# Fitting an antibody to a Sulfuricurvum endonuclease

How can one binder satisfy exposed hydrophobic side chains, a charged glutamate and the backbone of a strand edge, all close together? That is the problem this site on a Sulfuricurvum endonuclease poses for an antibody Fv. All structures and binding effects here are computed rather than measured, and they may be mistaken.

Target sequence: MKSSEKAYTLYILKCSDDTYYTGIAVDIEKRLNEHNTSEKGAKYTRSRRPVILMYSETCTDKSTALKRELAIKRMKRAQKEALWTCG

Starting binder: VH: QVQLQQSGPRLVRPSQTLSLTCAISGDSINKPNYAWSWIRQSPSRGLEWLGRTYYYKRWENDYAVSVKSRITVNPDTSRNQFTLQLNSVTPEDTALYYCARGLIVRGRRIVPGLKYWGQGTLVTVSS VL: QSALTQPASVSGSPGQSITISCTGTSSDGVNIDGVNWYQQHPDKAPKVLLYEVLKRASGVSSRFSGSKSGNTASLTISGLQAEDQADYHCSSDTSNGPIVFGGGTKLTVL

Here is the predicted structure of the unmutated complex.
Amino acid sequence: MKSSEKAYTLYILKCSDDTYYTGIAVDIEKRLNEHNTSEKGAKYTRSRRPVILMYSETCTDKSTALKRELAIKRMKRAQKEALWTCG
Amino acid sequence: QVQLQQSGPRLVRPSQTLSLTCAISGDSINKPNYAWSWIRQSPSRGLEWLGRTYYYKRWENDYAVSVKSRITVNPDTSRNQFTLQLNSVTPEDTALYYCARGLIVRGRRIVPGLKYWGQGTLVTVSS
Amino acid sequence: QSALTQPASVSGSPGQSITISCTGTSSDGVNIDGVNWYQQHPDKAPKVLLYEVLKRASGVSSRFSGSKSGNTASLTISGLQAEDQADYHCSSDTSNGPIVFGGGTKLTVL
Repeated sequence: MKSSEKAYTLYILKCSDDTYYTGIAVDIEKRLNEHNTSEKGAKYTRSRRPVILMYSETCTDKSTALKRELAIKRMKRAQKEALWTCG
Repeated sequence: QVQLQQSGPRLVRPSQTLSLTCAISGDSINKPNYAWSWIRQSPSRGLEWLGRTYYYKRWENDYAVSVKSRITVNPDTSRNQFTLQLNSVTPEDTALYYCARGLIVRGRRIVPGLKYWGQGTLVTVSS
Repeated sequence: QSALTQPASVSGSPGQSITISCTGTSSDGVNIDGVNWYQQHPDKAPKVLLYEVLKRASGVSSRFSGSKSGNTASLTISGLQAEDQADYHCSSDTSNGPIVFGGGTKLTVL
């Protein structure tokens, strides 16, 4: 059986209450629309709309993306912000 | 389906203002996380991004250094369109002009690139 | 001169693989991880092929793939076909602006 490995986008959103949300998706544009407009968005972001895409990076597979997601979720706020402020 | 339709004059005299309009159908200009760009293409310079407008708490603009002193990009939310004005044109501004939409990452990147493009408008600047 | 350098032209025969390079420098602040690739046929607007180096846009053939090494991103087209004859542009963000394009590469299918 052929493995269905796909590239994933890791992303960070800024919510309307100024908190950050980290996730992964194959299709970042579709997922972002779900966060902002549908019941398929995450519970956390549904109550904090609109959410703004602050950061993205591509991971080669789901396993790498999940590891990266966990690493980012453990970062302090300033460390997350350094991902897009320092270049 | 999102579509971008351009309009505006195709001949502009030197020293005048080049003005183009990009009308949006199938989606709203007010939808968050998109930037609305103008790009031009010429044989001598290839593709050249000129500027964009996007909404983050208010409408913001970014302009290429090469045209920053002469360019304005404005949203028109009531008509669901955005415009380009390029002042004081010279023959060097002769090019094929495109509008485009891309998903903006608030760290100022556009990812996954410019997915939707207008049909293009060839503008000649000549006496 | 663009902060992203592409070869002016490349060529290949049907069925072969070809690679187009897109090289930035760290002094220009090019974000090589943000490289996008566009295909442009004559009299048409550019069409996104790849983004963030390796992700294919929706509907793009798996014959198109991307990679990077150091300050160079690469577009590889395998199983070259006549309809692949087009101009190819890379783009990315830099420290000086959100979008810069490479000079473009004309691909000729022999």

Binder residues are marked HC (heavy chain) or LC (light chain) and numbered sequentially along each chain. Each mutant is made from the current lead, initially the starting binder.

## HC Ile103 and LC Met55

HC Leu103 rests against target Glu29, Leu32 and Leu53. LC Lys55, in CDR-L2, hydrogen-bonds to target Ala7, Thr9 and Val26. True or false: isoleucine in place of HC Leu103, with methionine in place of LC Lys55, strengthens binding?

Result: True, predicted binding improves, and this becomes the current lead. The isoleucine keeps only target Glu29, while the methionine lies against target Ala7, Tyr8 and Thr58. Nonpolar packing may suit that patch better than a charge, though neither replacement is tested alone.

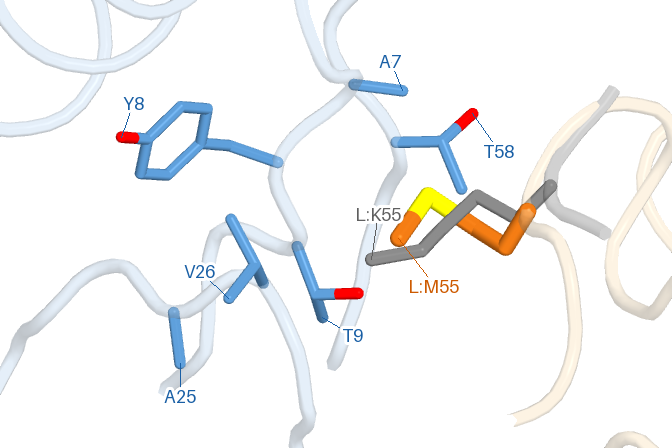
Methionine (orange) in place of LC Lys55 (gray), with target Ala7, Tyr8 and Thr58 in blue. Throughout, dashed lines are the polar contacts of just the one model drawn; only those that persist from model to model count as bonds in the text.

## HC Phe107 and LC Val55

HC Gly107, in CDR-H3, forms a backbone hydrogen bond with target Met54, and LC Met55 covers target Ala7, Tyr8 and Thr58. Would phenylalanine in place of HC Gly107 and valine in place of LC Met55 make binding worse or better?

Result: Worse, by prediction. The backbone bond disappears, and valine misses target Tyr8. The bulky ring may disturb the loop's fit along the strand.

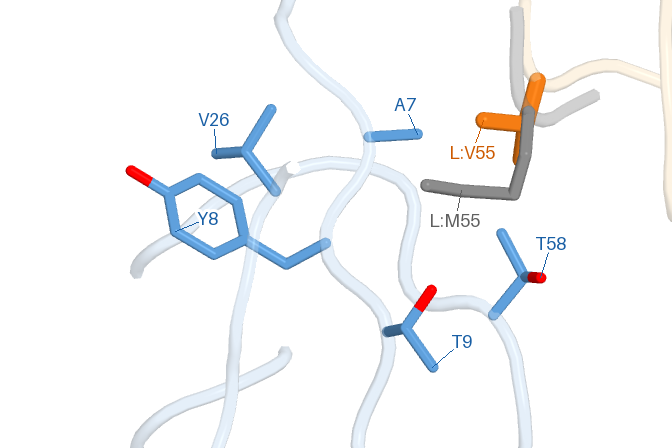
Valine in place of LC Met55, near target Ala7, Tyr8 and Thr58.

## HC Lys34 and HC Asn115

Target Glu29 takes a hydrogen bond from HC Tyr34 and a salt bridge from HC Lys115. Is lysine in place of HC Tyr34, with asparagine in place of HC Lys115, bad news for binding?

Result: Yes, predicted binding is far worse. No reliable bound arrangement emerges, so new contacts cannot be read. Removing two partners of the glutamate is a plausible cause.

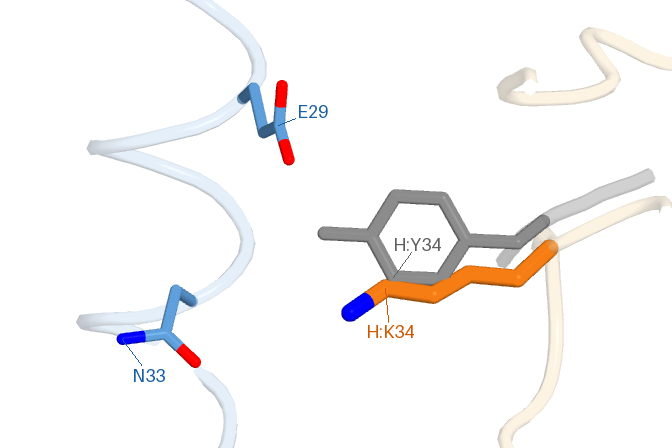
Lysine in place of HC Tyr34, with target Glu29 and Asn33.

## HC Leu103 and HC Leu104

In CDR-H3, HC Ile103 contacts target Glu29, and HC Ile104 grazes target Leu53. For someone ordering a mutant with leucine in place of each, does it bind better or worse than the current lead?

Result: Neither, it is predicted to be about the same, so the lead stays. HC Leu103 trades target Glu29 for Leu32 and Leu53, and HC Leu104 remains marginal. These similar side chains seem to offer comparable packing.

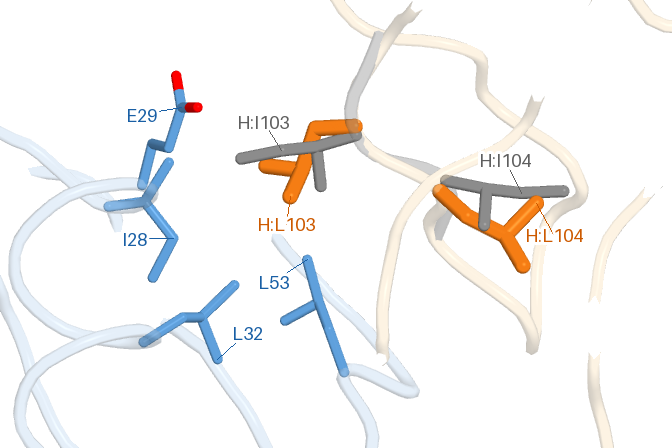
Leucines in place of HC Ile103 and HC Ile104, near target Glu29, Leu32 and Leu53.

## HC Leu106 and HC Val107

HC Arg106 and HC Gly107 pair with the backbone of target Leu53 and Met54, and the arginine also touches target Ile52. Which describes leucine in place of HC Arg106 plus valine in place of HC Gly107: a stronger binder or a weaker one?

Result: Neither; modelled binding is equivalent, and the lead stays. Both backbone bonds survive, while added packing against target Met54, Tyr55 and Trp84 brings no net gain. The pairing may matter more than extra bulk.

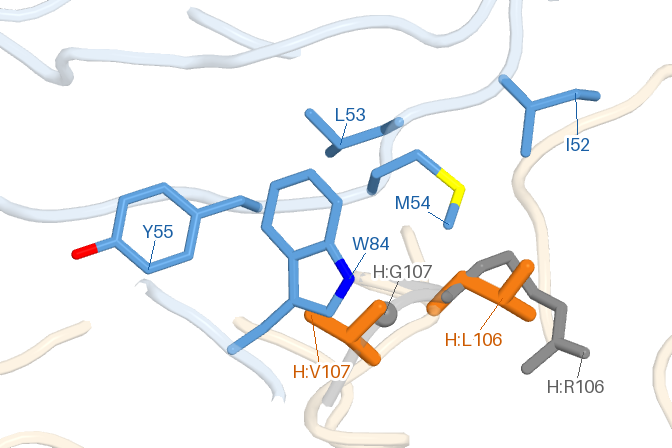
Leucine in place of HC Arg106 and valine in place of HC Gly107, near target Ile52, Met54 and Trp84.

## HC Leu33 and HC His115

HC Asn33, in CDR-H1, hydrogen-bonds to the backbone of target Val51 and Leu53, while HC Lys115 pairs with target Glu29. True or false: leucine in place of HC Asn33, with histidine in place of HC Lys115, strengthens binding?

Result: False; predicted binding gets much weaker. Leucine meets target Leu32, Asn33 and Asn36, but its side chain cannot hydrogen-bond. The mostly neutral histidine loses the salt bridge. Either polar loss could be responsible.

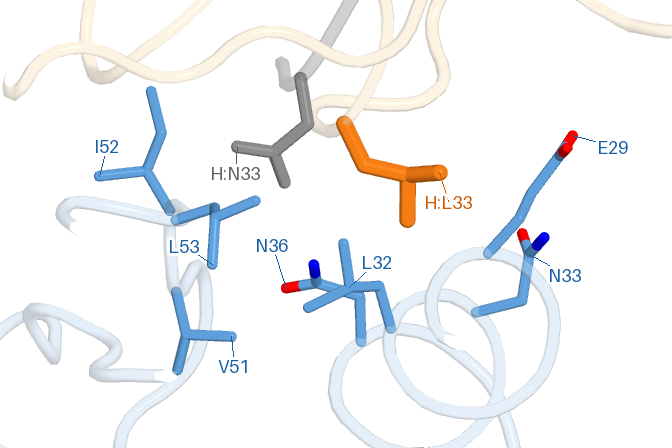
Leucine in place of HC Asn33, near target Leu32, Val51 and Leu53.

## HC Leu103 and LC Ser98

HC Ile103 touches target Glu29, whereas LC Pro98, in CDR-L3, has no lasting target contact. Would leucine in place of HC Ile103 and serine in place of LC Pro98 make binding worse or better?

Result: Better in the prediction, and this becomes the current lead. The restored leucine touches the same glutamate, the serine stays off the target, and HC Lys57 now approaches the like-charged target Lys14. These contacts do not explain the gain.

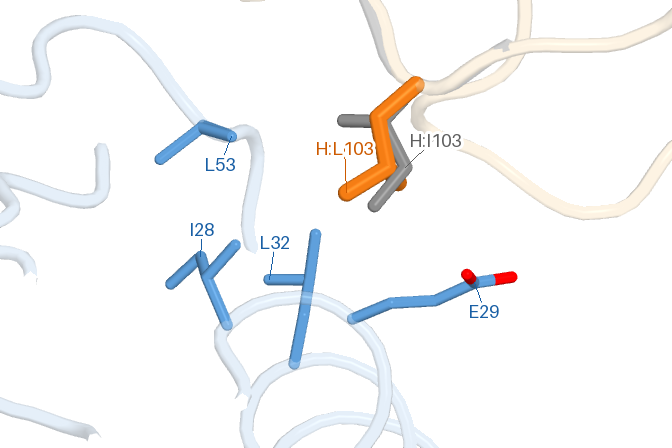
Leucine in place of HC Ile103, near target Ile28, Glu29 and Leu32.

## HC Glu34 and HC Ile115

HC Tyr34 and HC Lys115 both hold target Glu29. May I ask whether glutamate in place of the tyrosine, with isoleucine in place of the lysine, is bad news?

Result: Yes, very bad news for computed binding. The salt bridge is gone, and the new carboxylate sits near target Glu29, probably repelling it.

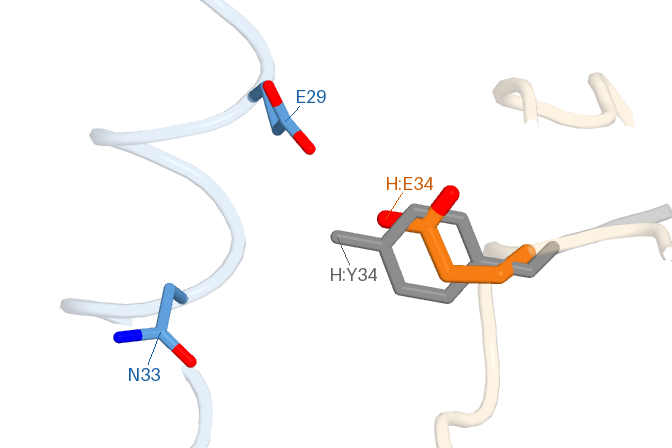
Glutamate in place of HC Tyr34, near target Glu29 and Asn33.

## HC His105 and HC Asn108

HC Val105 sits on target Leu53, Met54 and Tyr55, and HC Arg108 leans on target Trp84. If I order histidine in place of HC Val105 and asparagine in place of HC Arg108, should I expect better or worse binding?

Result: Worse; predicted binding drops sharply. Histidine keeps target Leu53 and hydrogen-bonds to target Ser56 but loses the other two contacts, while asparagine only skims target Trp84. Lost hydrophobic packing is a likely cost.

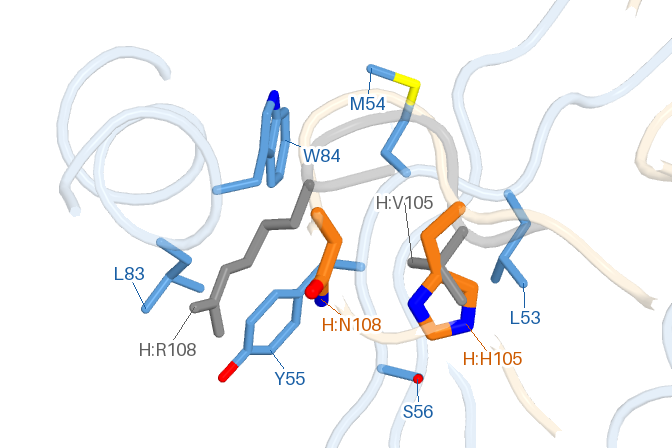
Histidine in place of HC Val105 and asparagine in place of HC Arg108, near target Leu53, Ser56 and Trp84.

## HC Gln106 and HC Leu112

HC Arg106 now touches target Met54 and pairs with the backbone of target Leu53. HC Pro112, also in CDR-H3, makes no stable contact. Does glutamine in place of HC Arg106, with leucine in place of HC Pro112, give a stronger binder or a weaker one?

Result: A stronger predicted binder, which becomes the current lead. Glutamine keeps the backbone bond and contacts target Ile52 and Met54, while leucine only brushes the target. HC Arg108 gains a hydrogen bond to the backbone of target Leu83, and LC Tyr51 meets target Ile28. Together the replacements may seat the loop better.

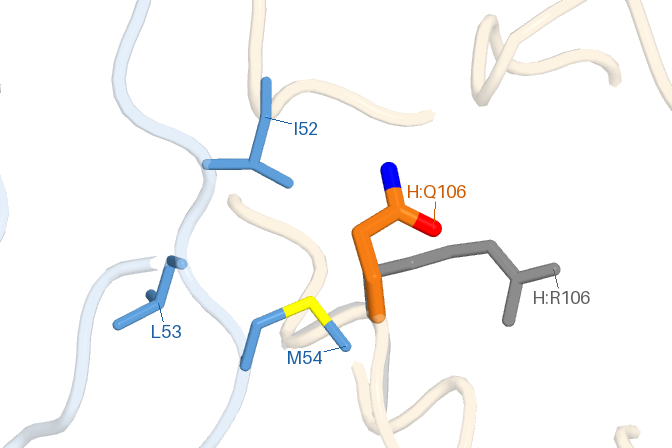
Glutamine in place of HC Arg106, beside target Ile52, Leu53 and Met54.

## LC Ser54 and LC Ala55

LC Leu54 and LC Met55 both contact target Thr58, and the methionine also reaches target Ala7 and Tyr8. True or false: serine in place of LC Leu54, with alanine in place of LC Met55, strengthens binding?

Result: False; modelled binding is far weaker. Serine hardly reaches the target and alanine falls short of it, suggesting that CDR-L2 has lost too much nonpolar surface.

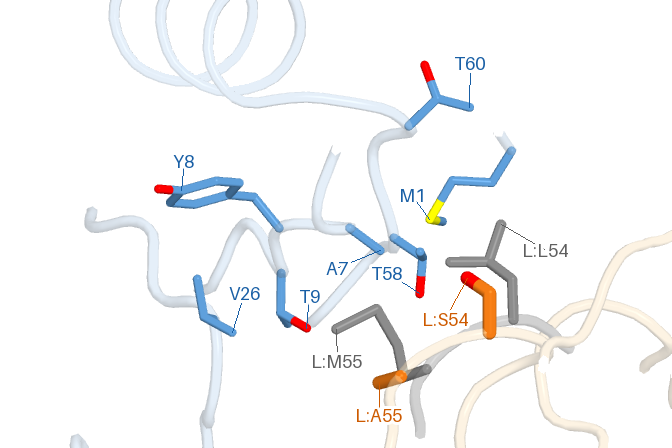
Serine in place of LC Leu54 and alanine in place of LC Met55, with target Ala7, Tyr8 and Thr58.

## HC Val33 and HC Ser112

HC Asn33 bonds to the target backbone and touches target Leu32, while HC Leu112 grazes target Ile28, Leu53 and Ser56. Would valine in place of HC Asn33 and serine in place of HC Leu112 make binding worse or better?

Result: Far worse, as computed. Valine keeps target Leu32 but forfeits the hydrogen bonds, and serine loses contact. HC Val105 and HC Gln106 also stop packing against target Met54, so the hold on the strand probably loosens.

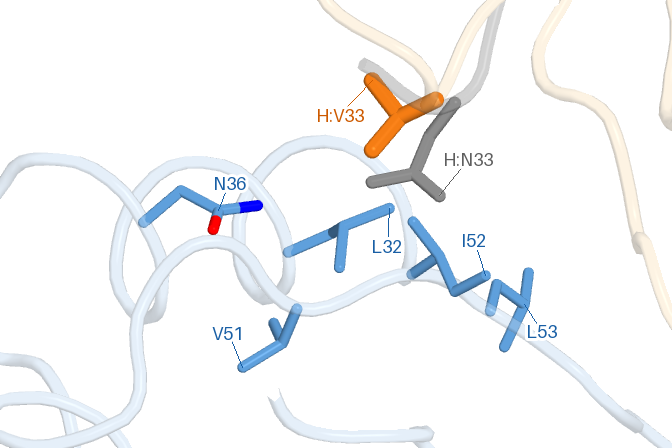
Valine in place of HC Asn33, near target Leu32, Val51 and Leu53.

## HC Tyr107 and LC Trp55

HC Gly107 pairs with target Met54, and LC Met55 covers target Ala7, Tyr8 and Thr58. Is tyrosine in place of the glycine, with tryptophan in place of the methionine, bad news?

Result: Yes, predicted binding is much poorer. Tyrosine meets target Met54 and Trp84 without the backbone bond, and tryptophan trades target Tyr8 for Cys59 and Thr60. The binder shifts, perhaps to accommodate the rings, and HC Arg108 loses target Leu83 and Trp84.

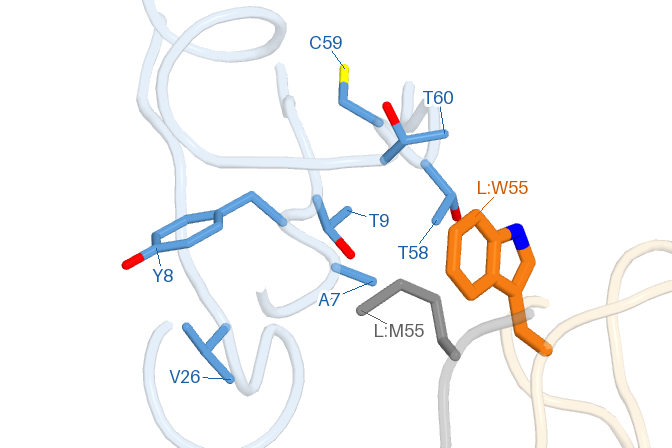
Tryptophan in place of LC Met55, near target Ala7, Thr58, Cys59 and Thr60.

## LC Glu28 and LC Ala55

LC Asp28, in CDR-L1, has no lasting contact, while LC Met55 touches target Ala7, Tyr8 and Thr58. Would ordering glutamate in place of LC Asp28 and alanine in place of LC Met55 buy better or worse binding?

Result: Neither, the prediction is about the same, and the lead stays. Alanine only skims the patch, but new contacts from LC Glu52 to target Ser56 and Thr58 may compensate. This hints that losing LC Leu54 mattered in the earlier mutant containing this alanine.

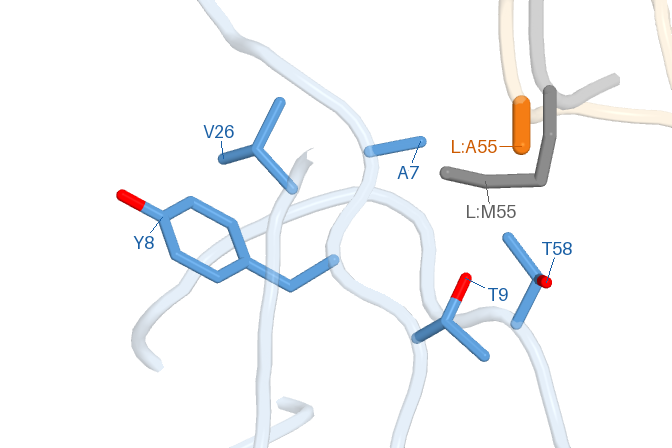
Alanine in place of LC Met55, with target Ala7, Thr9 and Thr58.

## HC Val103 and LC Met54

HC Leu103 now touches target Ile28, Glu29 and Leu32, and LC Leu54 touches target Thr58. With valine in place of HC Leu103 and methionine in place of LC Leu54, is the binder stronger or weaker?

Result: Neither; it is expected to bind equivalently, and the lead stays. Valine retains only target Glu29, while methionine spans target Ala7, Thr58 and Thr60. Both may be tolerated, or their effects may cancel.

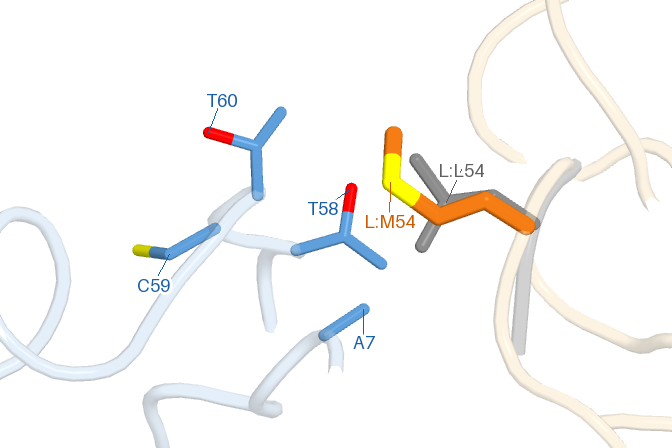
Methionine in place of LC Leu54, near target Ala7, Thr58 and Thr60.

## LC Ala54 and LC Thr99

LC Leu54 rests on target Thr58, while LC Ile99, in CDR-L3, makes no stable contact. True or false: alanine in place of LC Leu54, with threonine in place of LC Ile99, strengthens binding?

Result: False; predicted binding falls steeply. Neither new residue holds the target, and HC Gly107 loses its backbone bond. This fits a need for bulk at LC position 54, although the threonine could act indirectly.

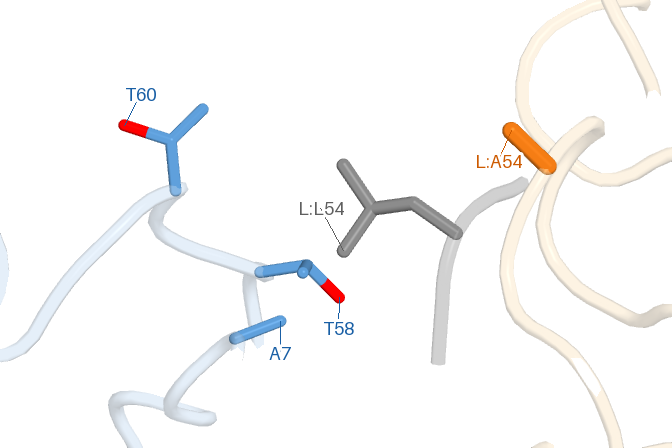
Alanine in place of LC Leu54, with target Ala7, Thr58 and Thr60.

## HC Lys32 and HC Glu56

HC Pro32 grazes target Asn36, Pro50 and Ile52, and HC Tyr56, in CDR-H2, covers target Ile52 and Met54. Would lysine in place of HC Pro32 and glutamate in place of HC Tyr56 make binding worse or better?

Result: Worse, in the model. Lysine settles against target Pro50 and Ile52, but glutamate finds no partner. A carboxylate is probably a poor substitute for a ring on this hydrophobic surface.

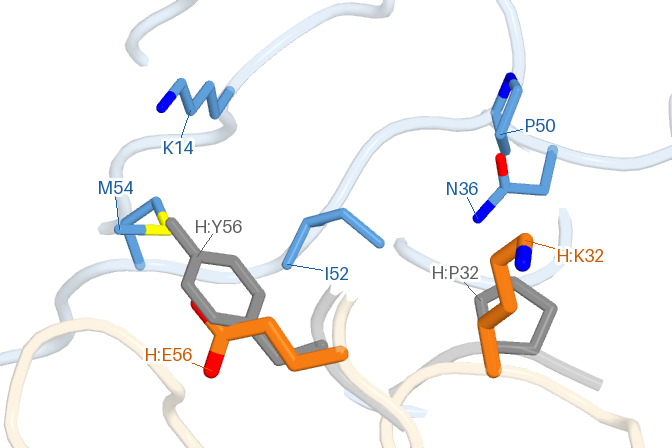
Lysine in place of HC Pro32 and glutamate in place of HC Tyr56, with target Pro50, Ile52 and Met54.

## HC Tyr105 and HC Asn116

HC Val105 contacts target Leu53, Met54 and Tyr55, and HC Tyr116 brushes target Glu29. Is tyrosine in place of HC Val105, with asparagine in place of HC Tyr116, bad news?

Result: Yes, predicted binding weakens. The new tyrosine keeps all three contacts and adds target Ser56, while asparagine makes none. The contacts alone do not explain the decline, though the larger ring may fit less comfortably.

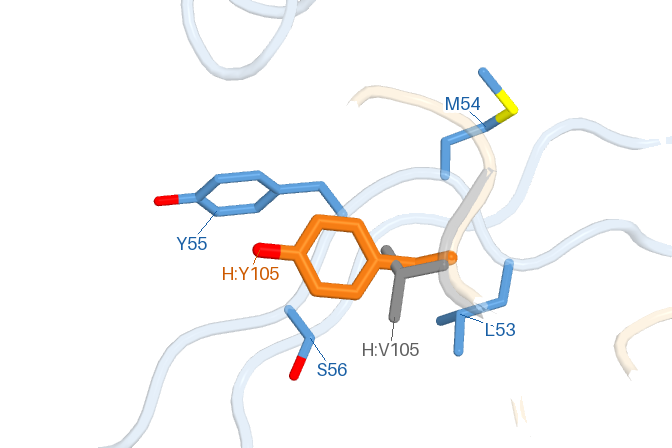
Tyrosine in place of HC Val105, beside target Leu53, Met54, Tyr55 and Ser56.

## Which design comes out ahead?

The best design has glutamine in place of HC Arg106, leucine in place of HC Pro112, methionine in place of LC Lys55 and serine in place of LC Pro98, with the original HC Leu103 restored. Its predicted binding is far better than the starting binder's, and its interface is modelled with confidence.

Final binder: VH: QVQLQQSGPRLVRPSQTLSLTCAISGDSINKPNYAWSWIRQSPSRGLEWLGRTYYYKRWENDYAVSVKSRITVNPDTSRNQFTLQLNSVTPEDTALYYCARGLIVQGRRIVLGLKYWGQGTLVTVSS VL: QSALTQPASVSGSPGQSITISCTGTSSDGVNIDGVNWYQQHPDKAPKVLLYEVLMRASGVSSRFSGSKSGNTASLTISGLQAEDQADYHCSSDTSNGSIVFGGGTKLTVL

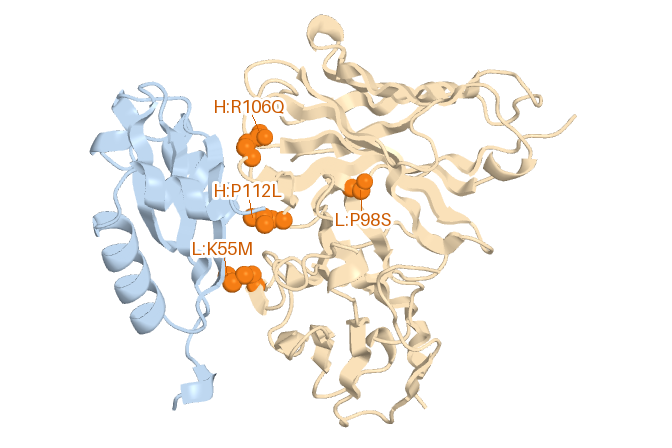
The final complex, with the target pale blue, the binder pale orange and side chains that differ from the start as orange spheres.

## What does this target want from a binder?

Because replacements come in pairs, preferences at single positions are inferences. The predictions favor hydrogen bonds to the target's strand edge at Val51, Leu53 and Met54, supplied by the side chain of HC Asn33 and the backbones of HC Gln106 and HC Gly107. They also favor surrounding target Glu29 with a donor, HC Tyr34, and positive charges, HC Arg101 and HC Lys115.

Around these anchors, they favor well-sized packing groups: compact HC Val105 on the strand, aromatic HC Tyr56 over target Ile52 and Met54, long HC Arg108 against target Trp84, and leucine or methionine at LC position 54. HC position 103 accepts several aliphatic side chains. Methionine suits LC position 55, though alanine can be tolerated.

The predictions argue against an acid beside target Glu29, hydrophobic replacements for HC Asn33, small residues at LC position 54, and rings at HC positions 105 and 107 or LC position 55. Extra contacts alone do not reliably improve predicted binding.